Designing a minibinder against a Micromonospora ABM domain

How can a small helical protein grip a surface where exposed hydrocarbon lies beside charged side chains? This site on an ABM domain-containing protein from Micromonospora combines proline, alanine and phenylalanine with arginine and aspartate. A binder has to shield the nonpolar groups from water while leaving the charges either solvated or paired.

Target sequence: MSVITLTQFTIEPGVAGALRTRHTELVAAIRSATPGLVEARLGSVDEQTWVGIWRWDCAEHLQAARRIAPDLPETAAAFSLARAITADDVAVVDEH

Starting binder, 69 residues: SLSALAQKFLRRLFEKSENKKELKKLFEEKKEEYIEEVKKEEGLSKEEVEELKKALRFYYDIFNVQQPN

In silico complex, binder last:
């Protein structure tokens, strides 16, 4: 059963290019370290509000990734760009 | 480094909690005691204490995101 995580980054104007680069590097680091990340998208609501939309193939793989992600330098590098970060888990209950 | 110490402290709290609420509670309960402990053990200056506080907040945010609601 797949799970989607939403990570919202509120950033200073002008650092969006850096966020895109660091998000790409973080995705690569996560995929190198742990299985199950099926898709990873980075969307923009506006110049300051960006959302990472990651889909995991199951909750167990997400949990395993969450235990190691804080140890990755790529996590710190991406998070350092944001003034504020929030996150939510979304269980996929229907898909068409 | 102070950053590494903060990371290890938050890792310990993360391991003891099961959700964002529990992690927040543990952090608020333990952070001041931990700051004093490190200050004594490492002989931190006032400036270094402030650096530790910033690192703790930073890693709290990183680990909190990893907890379910």
């Amino acid at each position: 059963m797949s799970v989607i995580t939403l990570t919202q980054f509120t950033i200073e104007p002008g650092v969006a290019g850096a966020l895109r680069t660091r998000h790409t590097e973080l995705v690569a680091a996560i995929r190198s370290a742990t299985p199950g990340l099926v898709e990873a998208r980075l969307g923009s609501v506006d110049e300051q509000t960006w959302v990472g939309i990651w889909r995991w193939d199951c909750a167990e793989h997400l949990q395993a990734a969450r235990r190691i992600a804080p140890d990755l330098p790529e996590t710190a590098a991406a998070f350092s760009l944001a003034r504020a970060i929030t996150a939510d888990d979304v269980a996929v209950v229907d898909e068409h | 480094s102070l950053s590494a110490l903060a990371q290890k402290f938050l890792r310990r709290l993360f391991e003891k909690s099961e959700n964002k609420k529990e992690l927040k509670k543990l952090f608020e309960e333990k952070k001041e005691e931990y700051i004093e402990e490190v200050k004594k053990e490492e002989g931190l200056s006032k400036e270094e204490v402030e650096e530790l506080k910033k690192a703790l907040r930073f890693y709290y945010d990183i680990f909190n995101v990893q907890q379910p609601n």

Nothing here is measured in a laboratory: the structures are computed, and each effect is judged from the predicted interface.

At the start, the binder's third helix lays F58, I62, F63, V65 and Q66 across a patch that includes the target's P70, A76, F79 and A87. Its first helix offers Q7, R11 and E15 to the target's R67, P70 and D71, and its terminal N69 hydrogen-bonds to the target's D88. Every mutation is in the binder, and each candidate is compared with the parent sequence, the best design up to that point.

What does V65T do, near the end of the third helix?

Result: It is predicted to be helpful, and V65T enters the parent sequence. Threonine keeps valine's branched shape, trading a methyl for a hydroxyl, and rests against the same target residues, F79 and A87. Elsewhere, the binder's E15 loses its salt bridge to the target's R67. These contacts do not explain the gain.

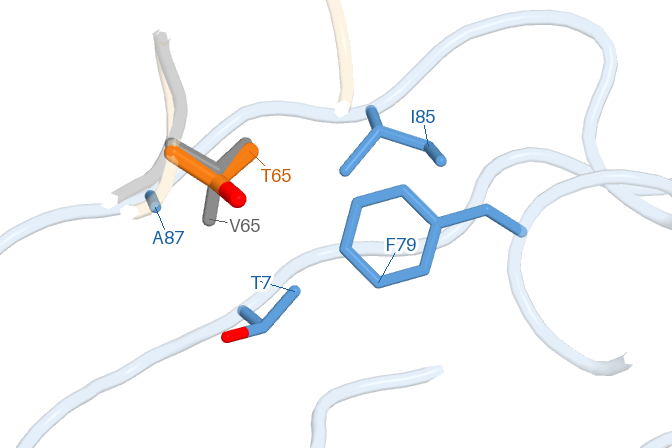
V65T beside the target's T7, F79, I85 and A87, with the old side chain gray, the new one orange and target residues blue. These views use one predicted model apiece and draw its polar contacts as dashes; the description keeps to bonds found in a majority of the models.

How does S3A/Q66Y fare, with mutations in the first and third helices?

Result: The pair ranks worse. Position 3 has no lasting contact with the target as either residue. The binder's Q66 lies against the target's R66 and P70, and tyrosine extends that reach to A69, T75 and F79. However, the binder's T65 leaves the target's A87, and its N69 loses the hydrogen bond to D88.

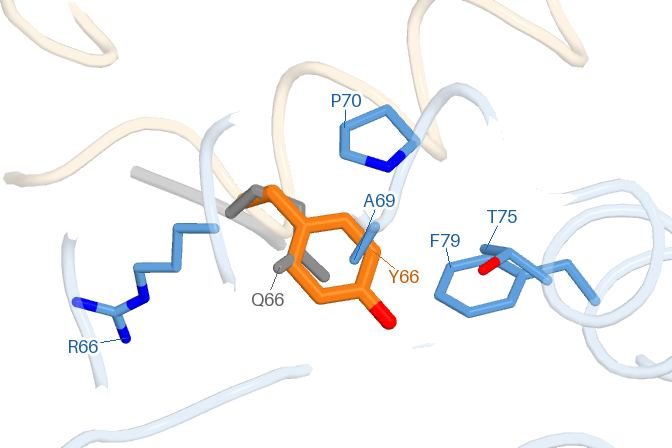
Q66Y with the target's R66, A69, P70, T75 and F79.

And Q66Y by itself?

Result: This candidate underperforms badly in silico. The ring makes the same wider contact, while the binder's Q7 and N69 lose their hydrogen bonds to the target's P70 backbone and D88. The bulky ring may displace the binder enough to spoil these bonds. Why the loss is milder with S3A is unclear.

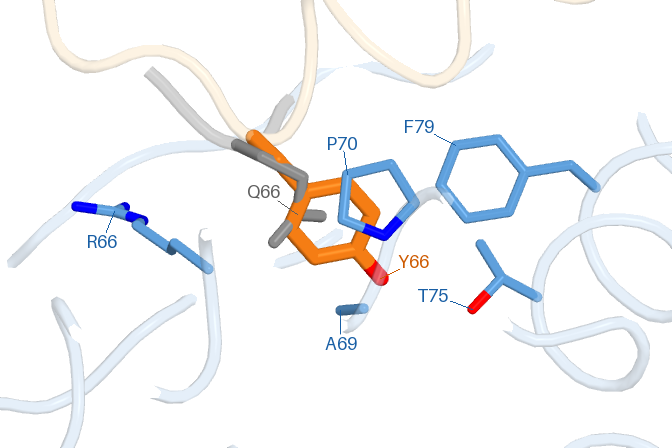
Q66Y alone, shown with the target's R66, A69, P70, T75 and F79.

What happens with T65R/Q66D, at adjacent positions in the third helix?

Result: The pair is predicted to be severely damaging, and the complex can no longer be modelled with confidence. The original residues cover the target's F79, A87, R66 and P70. Placing charges over this mostly nonpolar surface probably carries a steep cost in lost hydration, though neither mutation can be blamed individually.

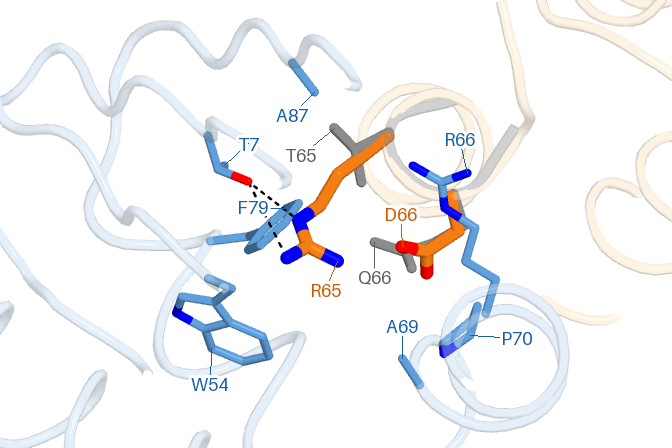
T65R/Q66D amid the target's T7, W54, R66, A69, P70, F79 and A87.

What is the effect of Q67L, in the binder's tail?

Result: It is predicted to be harmless but ranks about the same, so the parent sequence stands. The glutamine only grazes the target's R66, and leucine finds no regular partner. A hydrophobic side chain presumably offers little where it has nothing to cover.

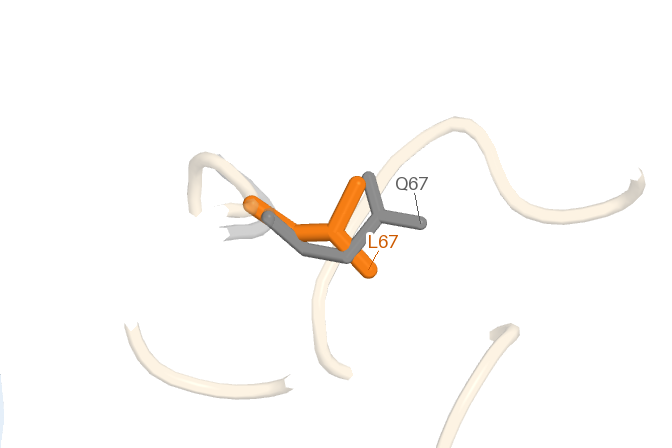
Q67L, with no target residue near enough to be drawn.

How does the second helix take L23I?

Result: The mutation is expected to reduce affinity sharply. Neither side chain has a persistent contact with the target, yet the binder's Q7 loses its hydrogen bond to the target's P70 backbone. Isoleucine branches closer to the main chain than leucine, so it may disturb how the binder's helices fit together.

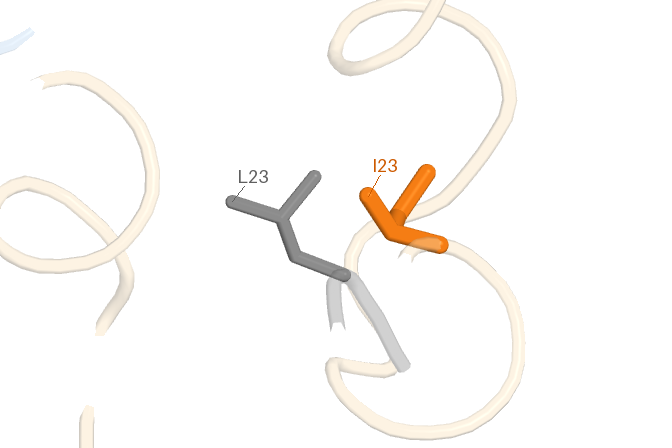
L23I, with no target residue within drawing range.

What comes of F58L/N64S, both in the third helix?

Result: This candidate outperforms the parent sequence in silico, and both mutations are carried forward alongside V65T. Leucine keeps phenylalanine's contacts with the target's F79 and S80 but gives up A76, while position 64 stays clear of the target. The binder's Q7 now hydrogen-bonds to the target's D71, and its I62 reaches T75. A smaller residue at 58 may let the helix settle differently, but the credit belongs to the pair.

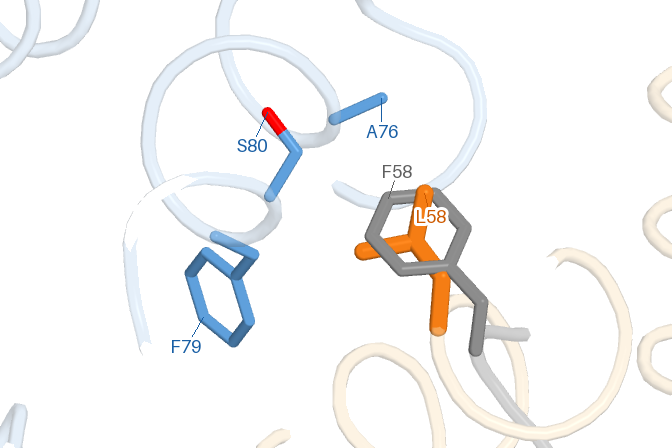
F58L next to the target's A76, F79 and S80.

Where does K20F/F63W leave the design?

Result: It ranks far worse. In the parent sequence, K20 of the second helix leans on the target's A87, a contact that phenylalanine fails to keep. Tryptophan at 63 still meets the target's P70, but the binder's R11 and N69 lose their hydrogen bonds to the target's R67 backbone and D88. Either larger side chain could be responsible.

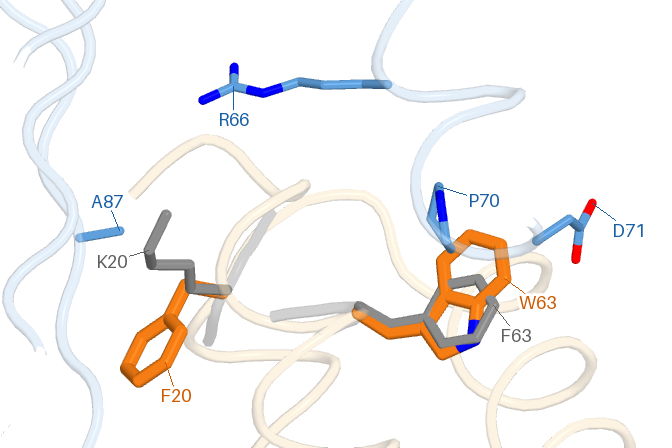
K20F/F63W with the target's R66, P70, D71 and A87.

What about F63M on its own?

Result: It is predicted to be very harmful. Methionine still touches the target's P70, but the binder's Q7, R11 and N69 lose their hydrogen bonds to D71, the R67 backbone and D88. The binder's N69 switches to the target's D89 backbone, its D61 meets I85, and its K20 comes near the like-charged R66. This rearrangement suggests that phenylalanine's shape helps orient the whole binder.

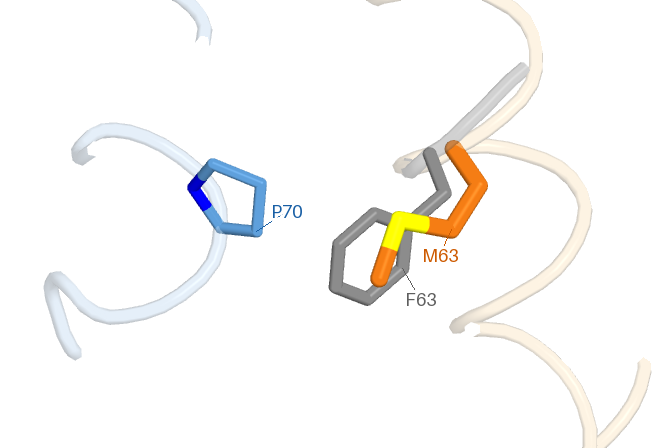
F63M beside the target's P70.

What follows from I62S, in the third helix?

Result: Affinity is expected to drop steeply. Isoleucine spans the target's P70, T75, A76 and F79, whereas serine reaches only P70, and the binder's K20 also comes away from the target's A87. A small polar residue probably leaves the middle of the hydrophobic patch unfilled.

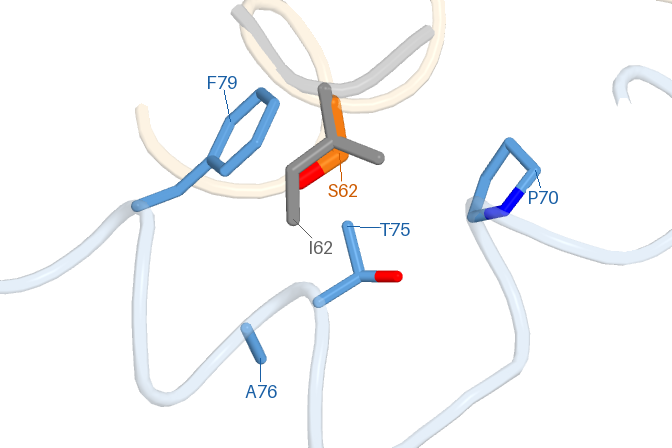
I62S with the target's P70, T75, A76 and F79.

How does Q7R/L58A compare with the parent sequence?

Result: It underperforms by a wide margin in silico. Arginine turns the hydrogen bond from position 7 to the target's D71 into a salt bridge, while alanine at 58 is too short to keep touching F79 and S80. The lost nonpolar contact is a plausible cause, although the arginine may also contribute.

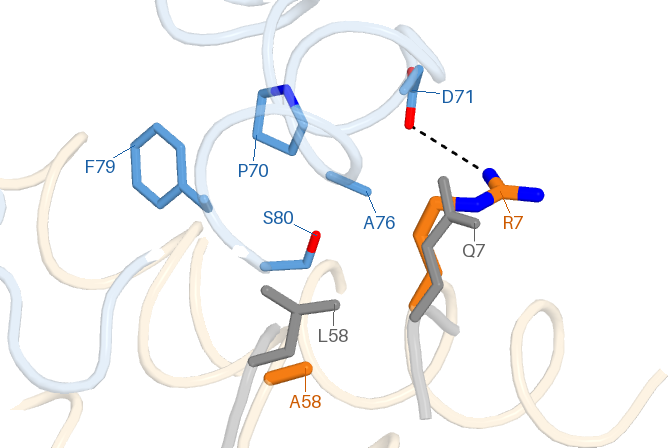
Q7R/L58A with the target's P70, D71, A76, F79 and S80.

What does F63E do in the third helix?

Result: This candidate ranks worse. Glutamate stays against the target's P70 and the binder's D61 picks up I85, but the binder's R11 loses its hydrogen bond to the target's R67 backbone. That bond disappears in every candidate replacing F63, suggesting that the ring helps position the first helix. The contacts do not settle why glutamate costs less than methionine.

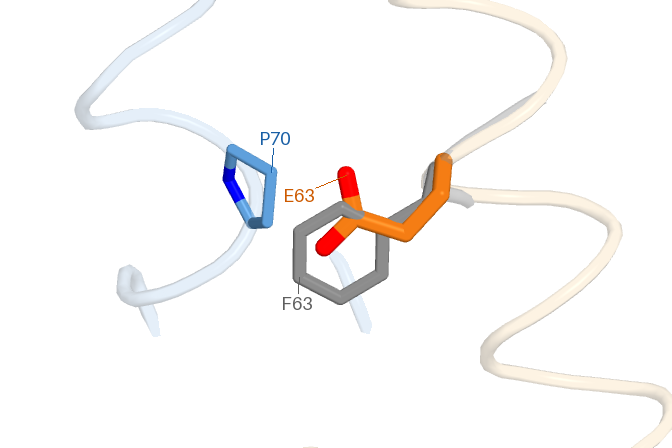
F63E beside the target's P70.

What is the outcome of L58H/I62K, a helical turn apart?

Result: The combination is predicted to be highly damaging, with no reliable placement of the binder on the target. L58 and I62 together cover the target's P70, T75, A76, F79 and S80. A polar ring and a charged amine are probably poor substitutes on that surface, though their separate effects are unknown.

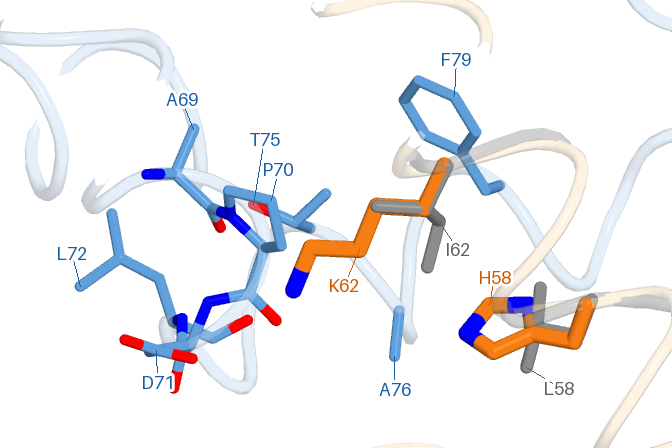
L58H/I62K laid onto the earlier design's pose, near the target's P70, D71, T75, A76 and F79.

How does F14M/L58F perform, with the starting residue back at 58?

Result: The pair ranks much worse. Position 14, in the first helix, only brushes the target's R66 before and after. Phenylalanine at 58 regains the target's A76 and keeps F79 and S80, so missing contacts do not account for the decline. The result fits a preference for leucine at 58, but F14M could equally be unsettling the binder's fold.

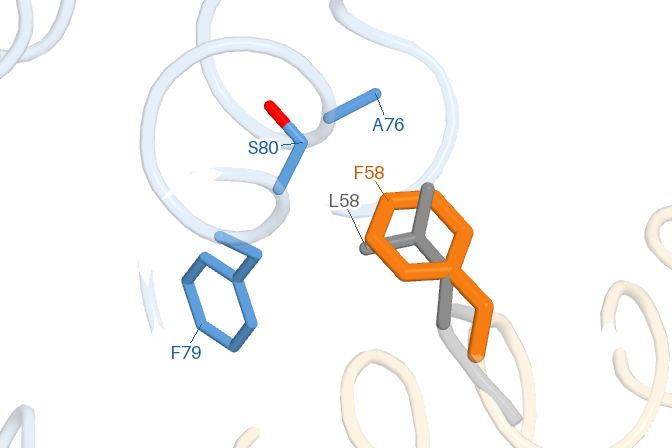
L58F with the target's A76, F79 and S80.

What happens with R11E, in the first helix?

Result: It is expected to reduce affinity. Arginine forms a salt bridge with the target's D71 and a hydrogen bond to its R67 backbone, and glutamate, negatively charged and lacking a donor, supplies neither. The binder's K20 also approaches the target's like-charged R66, and a new contact from its D61 to I85 does not appear to compensate.

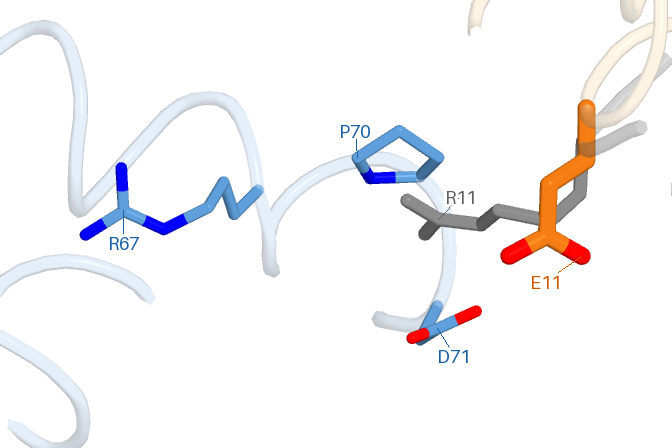
R11E facing the target's R67, P70 and D71.

And R11F at the same position?

Result: A large loss of affinity is predicted. Phenylalanine keeps no regular contact with the target, leaving D71 and the R67 backbone without their arginine partner. Together, the substitutions at 11 suggest a need for positive charge and hydrogen-bond donors, which bulk cannot replace.

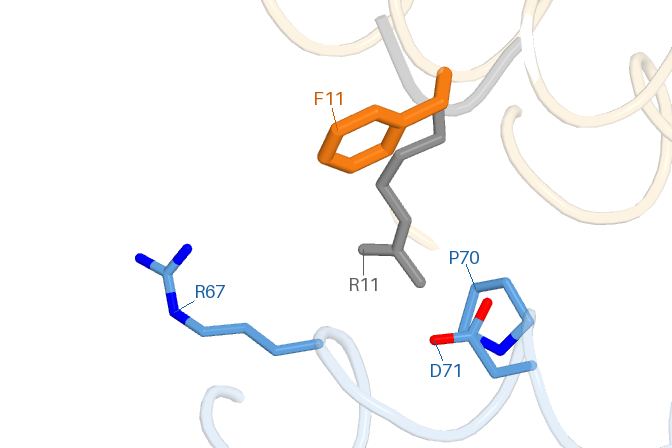
R11F facing the target's R67, P70 and D71.

How does the design respond to K20W/L58Y?

Result: It ranks far below the parent sequence, and the model cannot settle on a trustworthy binding arrangement. Large aromatic rings replace the lysine beside the target's A87 and the leucine beside its F79 and S80. Crowding is possible at either place, but there are no dependable contacts to confirm it.

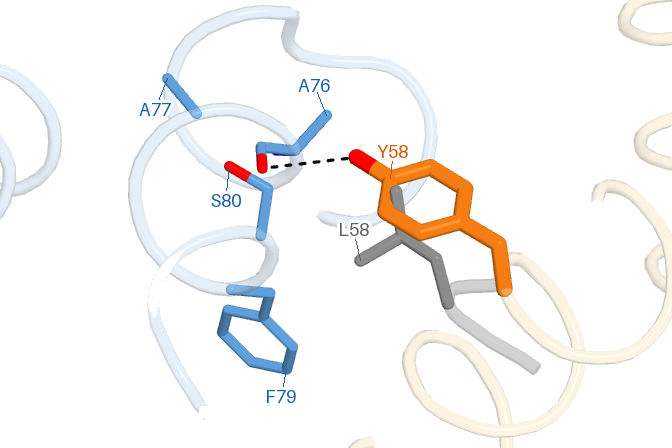
L58Y near the target's A76, A77, F79 and S80.

What does T65V do, restoring the starting residue at 65?

Result: It is predicted to be tolerated, ranking about level with the parent sequence, which keeps threonine. Valine retains the target's F79 and A87, adds T7, and makes a backbone hydrogen bond to the target's R66. Threonine's earlier advantage is not apparent in this background, so a small branched shape may matter more than the hydroxyl.

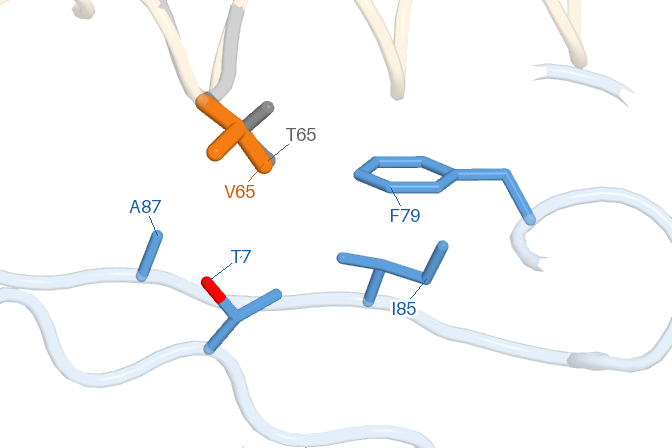
T65V with the target's T7, F79, I85 and A87.

What is the effect of Y59L/P68M, in the third helix and the tail?

Result: The pair is predicted to be very harmful, leaving the binder's position on the target uncertain. In the parent sequence, Y59 only skims the target's P70 and A76, and P68 its R66 and D89. Such light contacts hardly explain the loss. The tyrosine may support the fold, or the rigid proline may steer the tail.

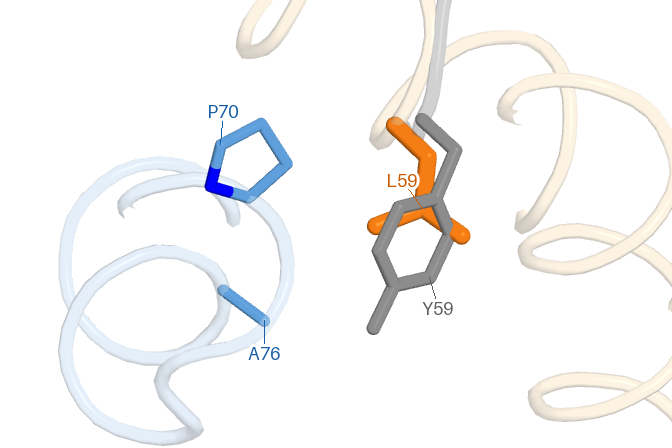
Y59L laid onto the earlier design's pose, beside the target's P70 and A76.

The best design overall is F58L/N64S/V65T, which ranks far better than the start and has a confidently predicted interface.

Final sequence: SLSALAQKFLRRLFEKSENKKELKKLFEEKKEEYIEEVKKEEGLSKEEVEELKKALRLYYDIFSTQQPN

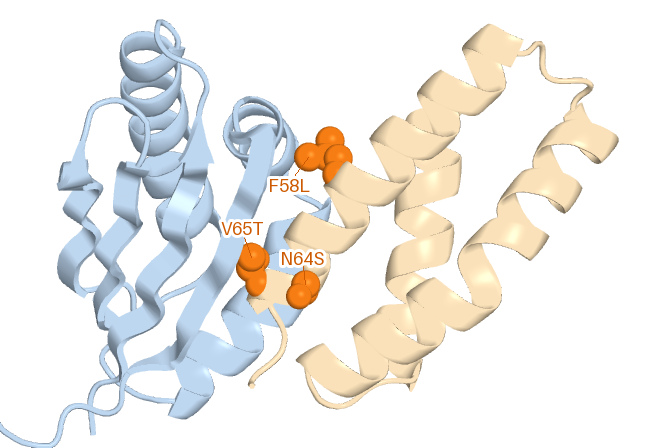
The final complex, with the target pale blue, the binder pale orange and the side chains that differ from the start as orange spheres.

So what does this target want from a binder? The predictions favor a helix that covers the target's P70, T75, A76, F79 and A87 with closely fitted side chains. In the binder, that means isoleucine at 62, phenylalanine at 63, threonine or valine at 65, and glutamine rather than tyrosine at 66. Leucine at 58 is favored too, on evidence from paired mutations only.

Around that patch, the predictions favor arginine at binder position 11 to engage the target's D71 and R67 backbone. The best design also has hydrogen bonds from its Q7 to the target's D71 and from its N69 to D88, with its K20 resting on A87. The predictions argue against putting charges over the nonpolar patch, shrinking I62, adding large rings that gain contact at the expense of hydrogen bonds, and assuming that a residue away from the interface, such as the binder's L23, is free to change.